# Substitutions in a minibinder against ribosomal RNA small subunit methyltransferase E

The binder covers a patch of strands and flanking loops on ribosomal RNA small subunit methyltransferase E from Calditrichota. The strands expose several nonpolar side chains, while the loops are rich in charged ones. Every structure and binding outcome here comes from prediction, and none has been measured.

Target sequence: MELFYADPEHIRDDLAVLDDFERKHIVQTLRKKEGEIIHLTDGQGTHYTGAILSLKPHLSVQIMKKERIPAARVPLALACGFIKPNRLDFVLEKGTELGVNHFVLFKSDYANYFSANENRYRKIIRQAVKQSLHFYFPTLTFLKSFNALLAYSEKFSVKLAAIDQSYPALREMIGPIQKAQQLLIVIGPEGGFSADEVSGLLNNGFNGVSLASNRLRTETAALTAVSFVKQYI

Starting binder, 84 residues: DEADVRFASRFWTDEERRDELLRRARVAERWAERDGNDDLAAELRDLARRIRAASSSDEQELARFSREFHRIFREIARAREARQ

The predicted pose of the binder on its target:
């Protein structure tokens, strides 16, 4: 099943008009025709099934069926320090596949790299949602400081930070994870957290955890933590 | 382009809504004819006639036409599926 995006602002009276990106893919690459059945999402939890009604001047779809997909019972936020763009791309793509609901990209004390190409990251997320047949776009938030991350964290019932290998193993947190109402995982940049950042995390209710017996790259740490947590929420 | 945005970004006037529904009924009629579904094609011709005759300001009647169109269109889809 291939899934295409339908902007909810472009849906009215059971007619969906797709954007040019989707139109080009459907018509030029997939060579689909008038009358063919396709599947759409608004990225807000709706699965539409419809027939291609016209290909010009825009691709329009007659919606035949709607299904609401239940939202995640426990929303998961993944906060990641800025790292090189290709590694961050990987986190966004695979984190979306694994069911991350909120991405948070933050500037940390030791990160020398901070570049917010928001349009590029949103395109990666959009494509990952479609490929993994998710019906909810994860949110993407940019925070310009570590203190902004601490403030953001106040709304989470369980907060985990992958600080270093001296902390208890993530599996020790299964109980709290299973009881979480909203869960936040924080992964530092390649340089790790500064001493002040570690103190900030611990003073703000984060549980320091270890993800492996050896050091992991940021992108590996992020996906390891997400994959483990998703088994219990 | 403003013409492109008309379907996507603003509320349709009652007249635009009626005209769009009429257009969809005519497309579906052609599909039913190609498929040999004479009964469904006749329903859509009758629906189109009623849409043309209706006041564009009668929001309740336009909503009923829209629901009727949706029902007929689903029958076209089921009939196509059964022919496989």
């Amino acid at each position: 099943m291939e899934l295409f995006y339908a902007d909810p602002e472009h849906i009215r009276d059971d007619l969906a008009v797709l954007d040019d990106f989707e139109r080009k893919h459907i018509v030029q690459t997939l060579r689909k025709k008038e009358g063919e059945i396709i599947h759409l999402t608004d990225g807000q939890g709706t699965h539409y099934t419809g027939a291609i009604l016209s290909l010009k001047p825009h691709l329009s779809v007659q919606i035949m069926k709607k299904e609401r997909i239940p939202a995640a019972r426990v929303p998961l936020a993944l906060a990641c320090g800025f790292i090189k763009p290709n590694r961050l791309d990987f986190v966004l793509e695979k984190g979306t596949e694994l069911g991350v609901n909120h991405f948070v990209l933050f500037k940390s004390d030791y990160a020398n790299y901070f570049s917010a190409n928001e349009n590029r990251y949103r395109k990666i997320i959009r494509q990952a949602v479609k490929q993994s047949l998710h019906f909810y776009f994860p949110t993407l938030t940019f925070l310009k400081s570590f203190n902004a991350l601490l403030a953001y964290s106040e709304k989470f019932s369980v907060k985990l930070a992958a600080i270093d290998q001296s902390y208890p193993a993530l599996r020790e947190m299964i109980g709290p994870i299973q009881k979480a109402q909203q869960l936040l995982i924080v992964i530092g940049p390649e340089g790790g957290f500064s001493a002040d950042e570690v103190s900030g995390l611990l003073n703000n209710g984060f549980n320091g955890v270890s993800l492996a017996s050896n050091r992991l790259r940021t992108e590996t740490a992020a996906l390891t933590a997400v994959s483990f947590v998703k088994q219990y929420i | 382009d403003e013409a492109d945005v008309r379907f996507a970004s603003r509320f349709w006037t009652d007249e635009e809504r009626r005209d769009e529904l009429l257009r969809r009924a005519r497309v579906a009629e052609r599909w039913a004819e190609r498929d040999g579904n004479d009964d469904l094609a006749a329903e859509l011709r009758d629906l189109a006639r009623r849409i043309r005759a209706a006041s564009s300001s009668d929001e309740q009647e336009l909503a009923r036409f829209s629901r009727e169109f949706h029902r007929i269109f689903r029958e076209i889809a089921r009939a196509r599926e059964a022919r496989q």

Initially, binder helices 1 and 3 lie against target L15, A51, L53, Q62 and M64, while the binder's N-terminal loop reaches target H10, R12 and H58. Residues belong to the binder unless marked as the target's. Each candidate is built from, and compared with, the incumbent, the best design so far.

## F7R + V27I + S56A

Q: What comes of changing two loop residues and enlarging a valine in helix 1?

A: The candidate ranks higher and becomes the incumbent. I27 rests on target L53 as valine did, and its extra carbon may improve the fit. Positions 7 and 56 have no lasting target contact before or after. R17 loses both its salt bridge to target D13 and its potentially repulsive approach to target R12. No single substitution can take the credit.

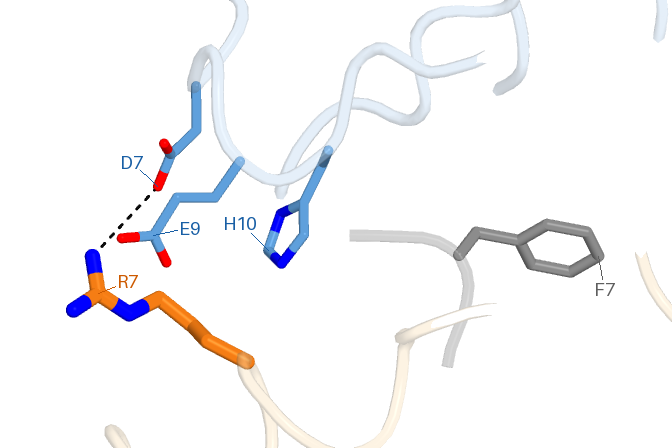
F7R near target D7, E9 and H10, with the old binder overlaid on the new pose (old side chain gray, new orange, target residues blue). Throughout, dashed lines are the polar contacts of just the one model drawn; the description keeps to bonds found in a majority of the models.

## A48I

Q: Does a bulkier side chain in helix 2 matter?

A: Predicted affinity is about the same, so A48 stays. Neither alanine nor isoleucine engages the target here, which probably explains the indifference.

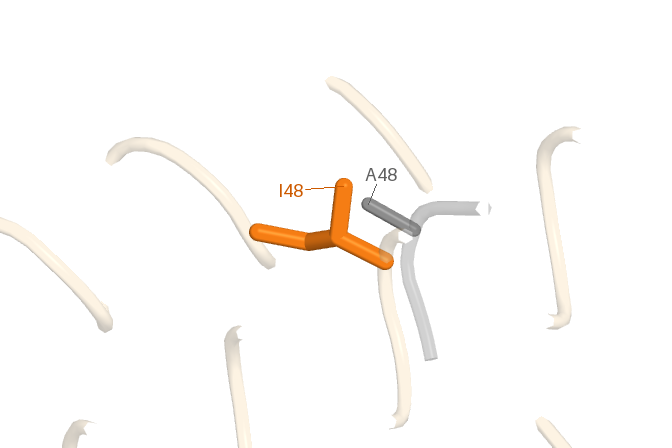
A48I, with no target residue near enough to draw.

## H70G

Q: What happens when a histidine in helix 3 loses its side chain?

A: This candidate outperforms the incumbent in silico and replaces it. H70 hydrogen-bonded to the backbone of target I63 and lay against target M64, whereas G70 only grazes target Q62. The binder repositions: R17 regains its salt bridge to target D13, and S66 hydrogen-bonds to that residue's backbone. Glycine usually destabilizes a helix, but removing the ring may let the binder sit more favorably.

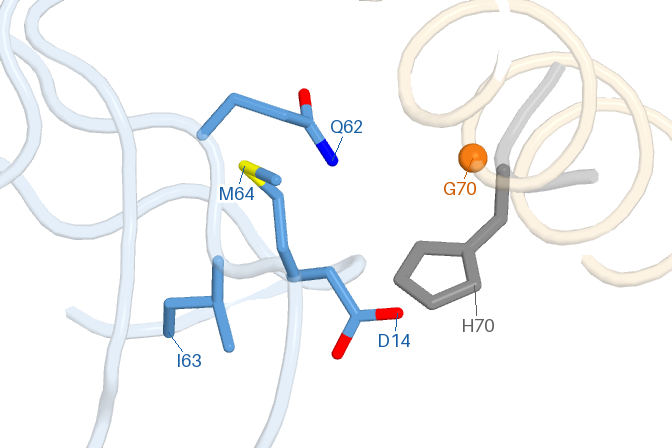
H70G with target D14, Q62, I63 and M64.

## E20Y + R74K + R80K

Q: How does a tyrosine in helix 1 fare alongside two lysines in helix 3?

A: By the model, the candidate is far less likely to bind, and it is dropped. E20 contacted target L15, R74 contacted target M64, and R80 brushed target G35. The new complex cannot be placed reliably, so its contacts are unknown. Tyrosine might crowd the interface, or lysine might lack arginine's reach, but the effects cannot be separated.

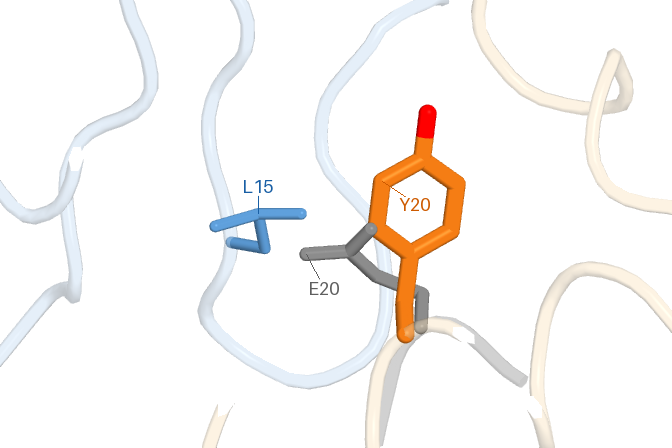
E20Y beside target L15, with the variant overlaid on the earlier pose.

## W31F

Q: What does a smaller aromatic ring do at this helix 1 position?

A: Predicted affinity is far lower, and W31 is retained. Both rings touch target E34, G35 and L53, so the contact partners do not explain the drop. Tryptophan's broader face may cover this spot more fully, since a target glycine leaves flat backbone exposed.

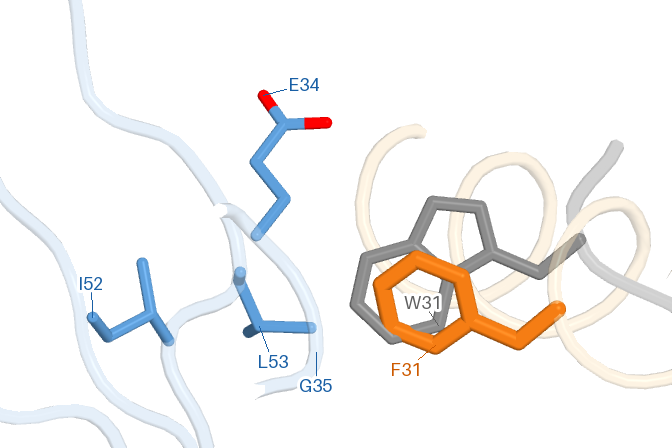
W31F with target E34, G35, I52 and L53.

## I27F + S66A + F73M

Q: What if helix 1 gains a ring while helix 3 gives up a ring and a hydroxyl?

A: The design ranks far lower, leaving the incumbent in place. I27 lightly touched target L53, S66 bonded to the backbone of target D13, and F73 spanned target A51, L53, Q62 and M64. No dependable binding arrangement emerges. Flexible methionine may fill the ring's place poorly, though either accompanying substitution could also be responsible.

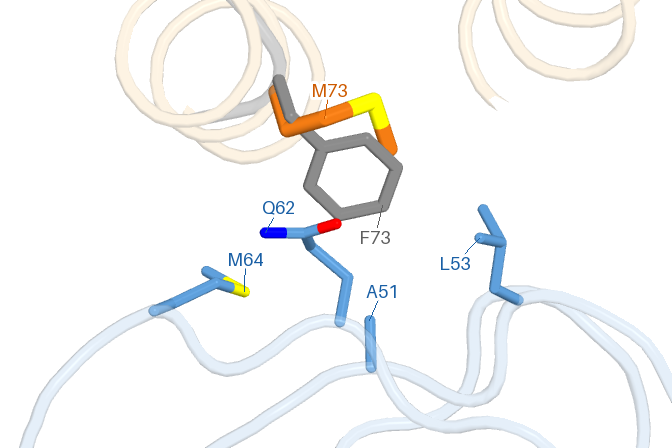
F73M among target A51, L53, Q62 and M64, with the variant overlaid on the earlier pose.

## R80F

Q: How does trading charge for an aromatic ring late in helix 3 turn out?

A: It underperforms in silico, so R80 remains. Arginine only skimmed target G35, while phenylalanine settles against it. The closer contact does not account for the loss; perhaps this edge of the interface suits a charged, well-hydrated side chain.

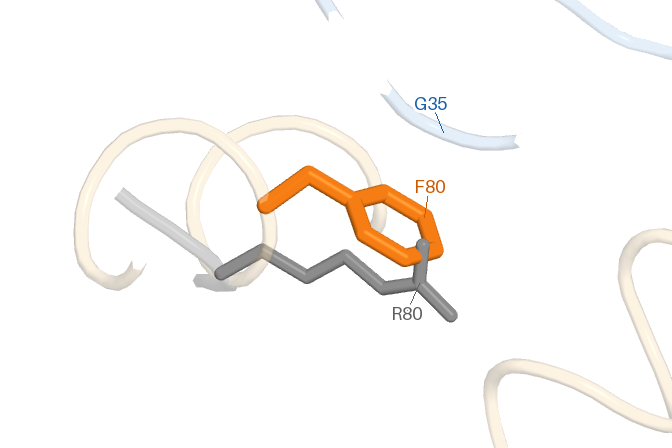
R80F beside target G35, with the old binder overlaid on the new pose.

## D4Q + D14E + F73L

Q: What follows from replacing two early aspartates and putting leucine in helix 3?

A: Predicted affinity is much lower, and the candidate is discarded. L73 still meets target Q62 and M64 but misses target A51 and L53. In the loop, Q4 touches target H58, where D4 sat by the like-charged target D20. Position 14 stays unengaged. The binder also moves, separating E20 from target L15 and breaking hydrogen bonds from R23 to target S54 and from S66 to target D13. Reduced nonpolar coverage at position 73 is a plausible cause, though it is not isolated.

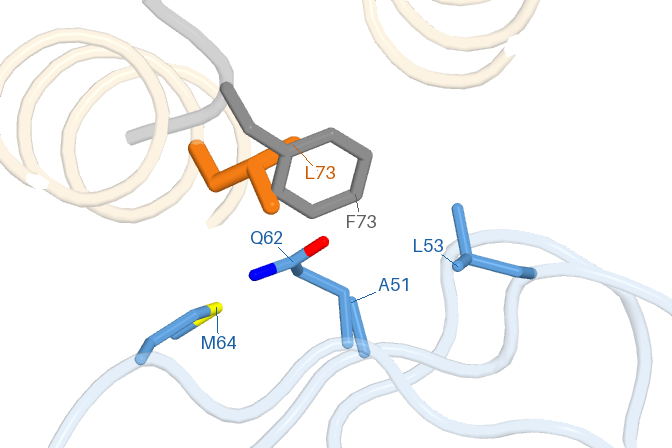
F73L with target A51, L53, Q62 and M64.

## D1T + R23K + R24K

Q: What is the effect of an N-terminal threonine and two lysines in helix 1?

A: The ranking hardly moves, and the incumbent stands. Like arginine, K24 hydrogen-bonds to target Q62 and the backbone of target D13 and leans on target L53, though it leaves target L15. K23 loses the bond to target S54, and T1 loses a faint contact with target D20. Meanwhile, W12 reaches target V17 and L21 reaches target D13. Lysine apparently preserves the main role of position 24.

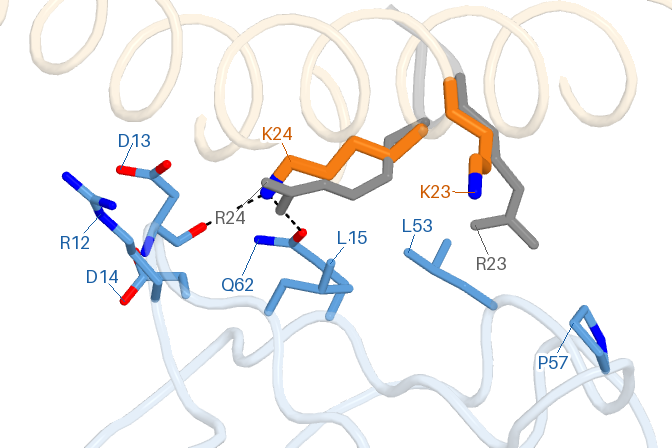
R24K and R23K with target R12, D13, D14, L15, L53, P57 and Q62.

## S9P + W12Y + W31F

Q: How does W31F behave in the company of two loop substitutions?

A: By the model, binding is about as likely as before, and nothing is carried forward. F31 keeps tryptophan's partners. S9 scarcely reached target H10, but P9 lies against target V17, L18, D19 and H58. Y12 keeps contact with target R12, adds hydrogen bonds to its backbone and to target D13, and touches target L15. F11 also meets target I11, and binder D14 forms a salt bridge with target R12. Since W31F alone is so costly, these gains may be compensating for it.

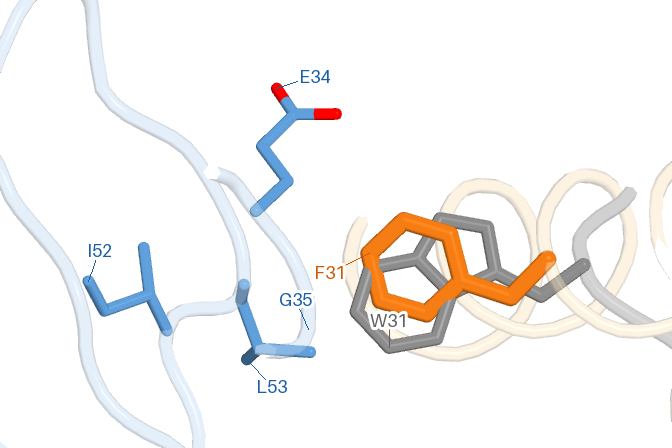
W31F beside target E34, G35, I52 and L53.

## F11T + R24H + W31F

Q: And if W31F comes with a loop threonine and a histidine in helix 1?

A: This combination ranks far lower and is set aside. F11 lay on target V17, while R24 linked target D13 and Q62. The candidate has no trustworthy placement to compare. Histidine may be too short for that link, but W31F alone already produces a large drop.

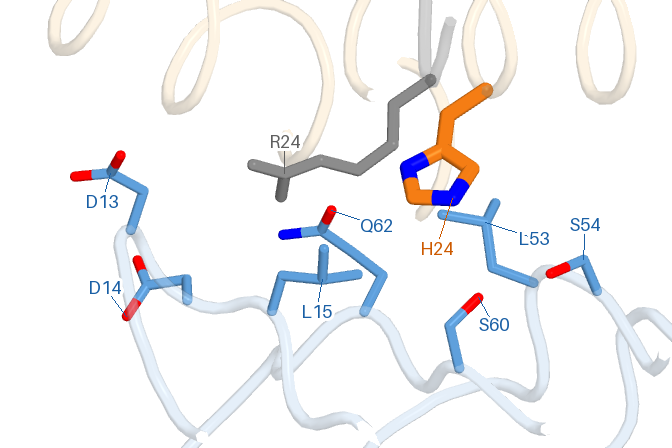
R24H with target D13, D14, L15, L53, S54, S60 and Q62.

## E2L + S66L + A77I

Q: What do hydrophobic side chains do near the N terminus and in helix 3?

A: Predicted affinity is higher, making this the new incumbent. A77 hardly reached target M64, whereas I77 fits against both target A51 and M64, plausibly extending the nonpolar contact beside F73. L66 still touches target D13 without serine's hydrogen bond, and position 2 remains unengaged. As the binder shifts, A8 meets target E9, S9 hydrogen-bonds to that residue's backbone, and R23 loses its bond to target S54. The gain belongs to the substitutions as a group.

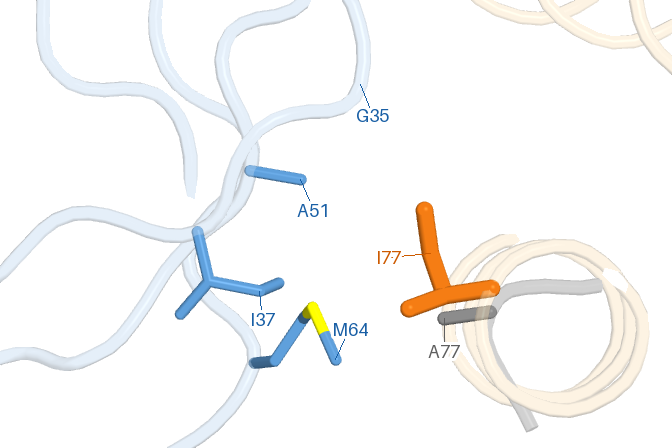
A77I with target G35, I37, A51 and M64.

## R6K

Q: Does it matter which positive side chain occupies loop position 6?

A: The two perform about equally in silico, so R6 stays. Arginine lay against target V17 and H58, while lysine makes no persistent contact. Those interactions seem to contribute little.

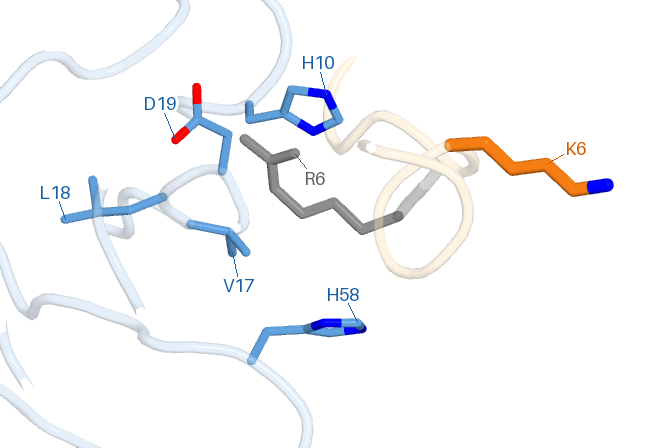
R6K with target H10, V17, L18, D19 and H58.

## R7Y + A8I + E20D

Q: What results from a more hydrophobic loop and a shorter acid in helix 1?

A: The candidate ranks about level and is not adopted. R7 grazed target H10, whereas Y7 rests on target H58. Position 8 moves from target E9 to H10, and binder D20 keeps only a trace of glutamate's contact with target L15. S9 loses its bonds to target E9 and its contact with target H10. Gains and losses may cancel.

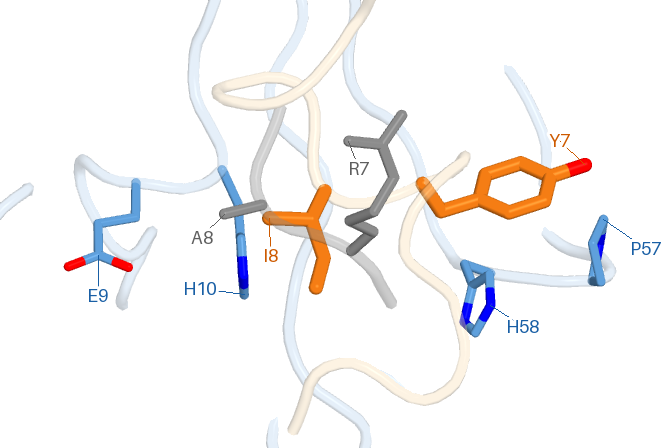
A8I and R7Y with target E9, H10, P57 and H58.

## R23H

Q: How does histidine compare with arginine at this helix 1 position?

A: Predicted affinity is essentially unchanged, and the incumbent is kept. R23 only brushed target S54 and S60, so there was probably little to lose when H23 falls out of contact.

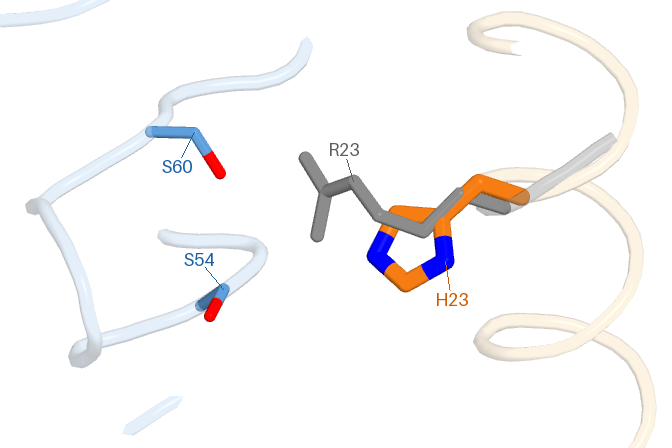
R23H with target S54 and S60.

## The resulting design

The best design overall comes from E2L + S66L + A77I and also carries F7R + V27I + S56A and H70G. It ranks far higher than the start, with a confidently predicted interface.

Final sequence: DLADVRRASRFWTDEERRDELLRRARIAERWAERDGNDDLAAELRDLARRIRAASASDEQELARFLREFGRIFREIIRAREARQ

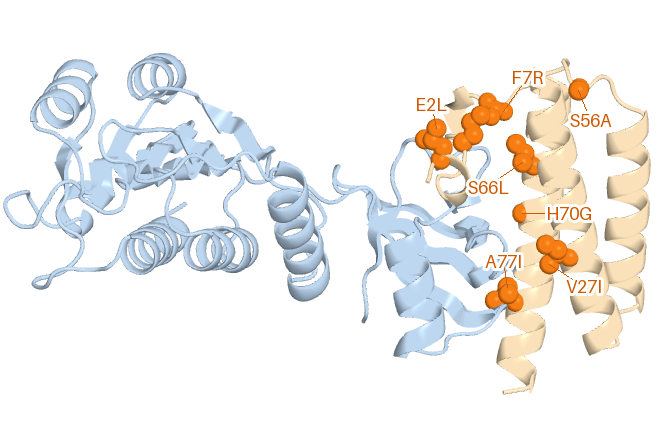
The final complex, with the target pale blue, the binder pale orange and side chains that differ from the start as orange spheres.

## What this target wants from a binder

The predictions favor broad nonpolar coverage of target A51, L53 and M64. The clearest preference is for tryptophan at binder position 31, over target E34, G35 and L53. Phenylalanine at 73 and isoleucine at 27 and 77 complete this core, although their support comes from combined substitutions.

Beside the core, the modelled interface suits a long, positive hydrogen-bond donor at 24, arginine or lysine, reaching target D13 and Q62. Glycine is favored over histidine at 70. Positions 6, 23 and 48 tolerate the changes tried, and the N-terminal loop can meet the target in several ways.

The predictions argue against shrinking W31 without compensation and against phenylalanine at 80. With less certainty, they also discourage replacing F73 with leucine or methionine, or introducing rings at 20, 24 or 27.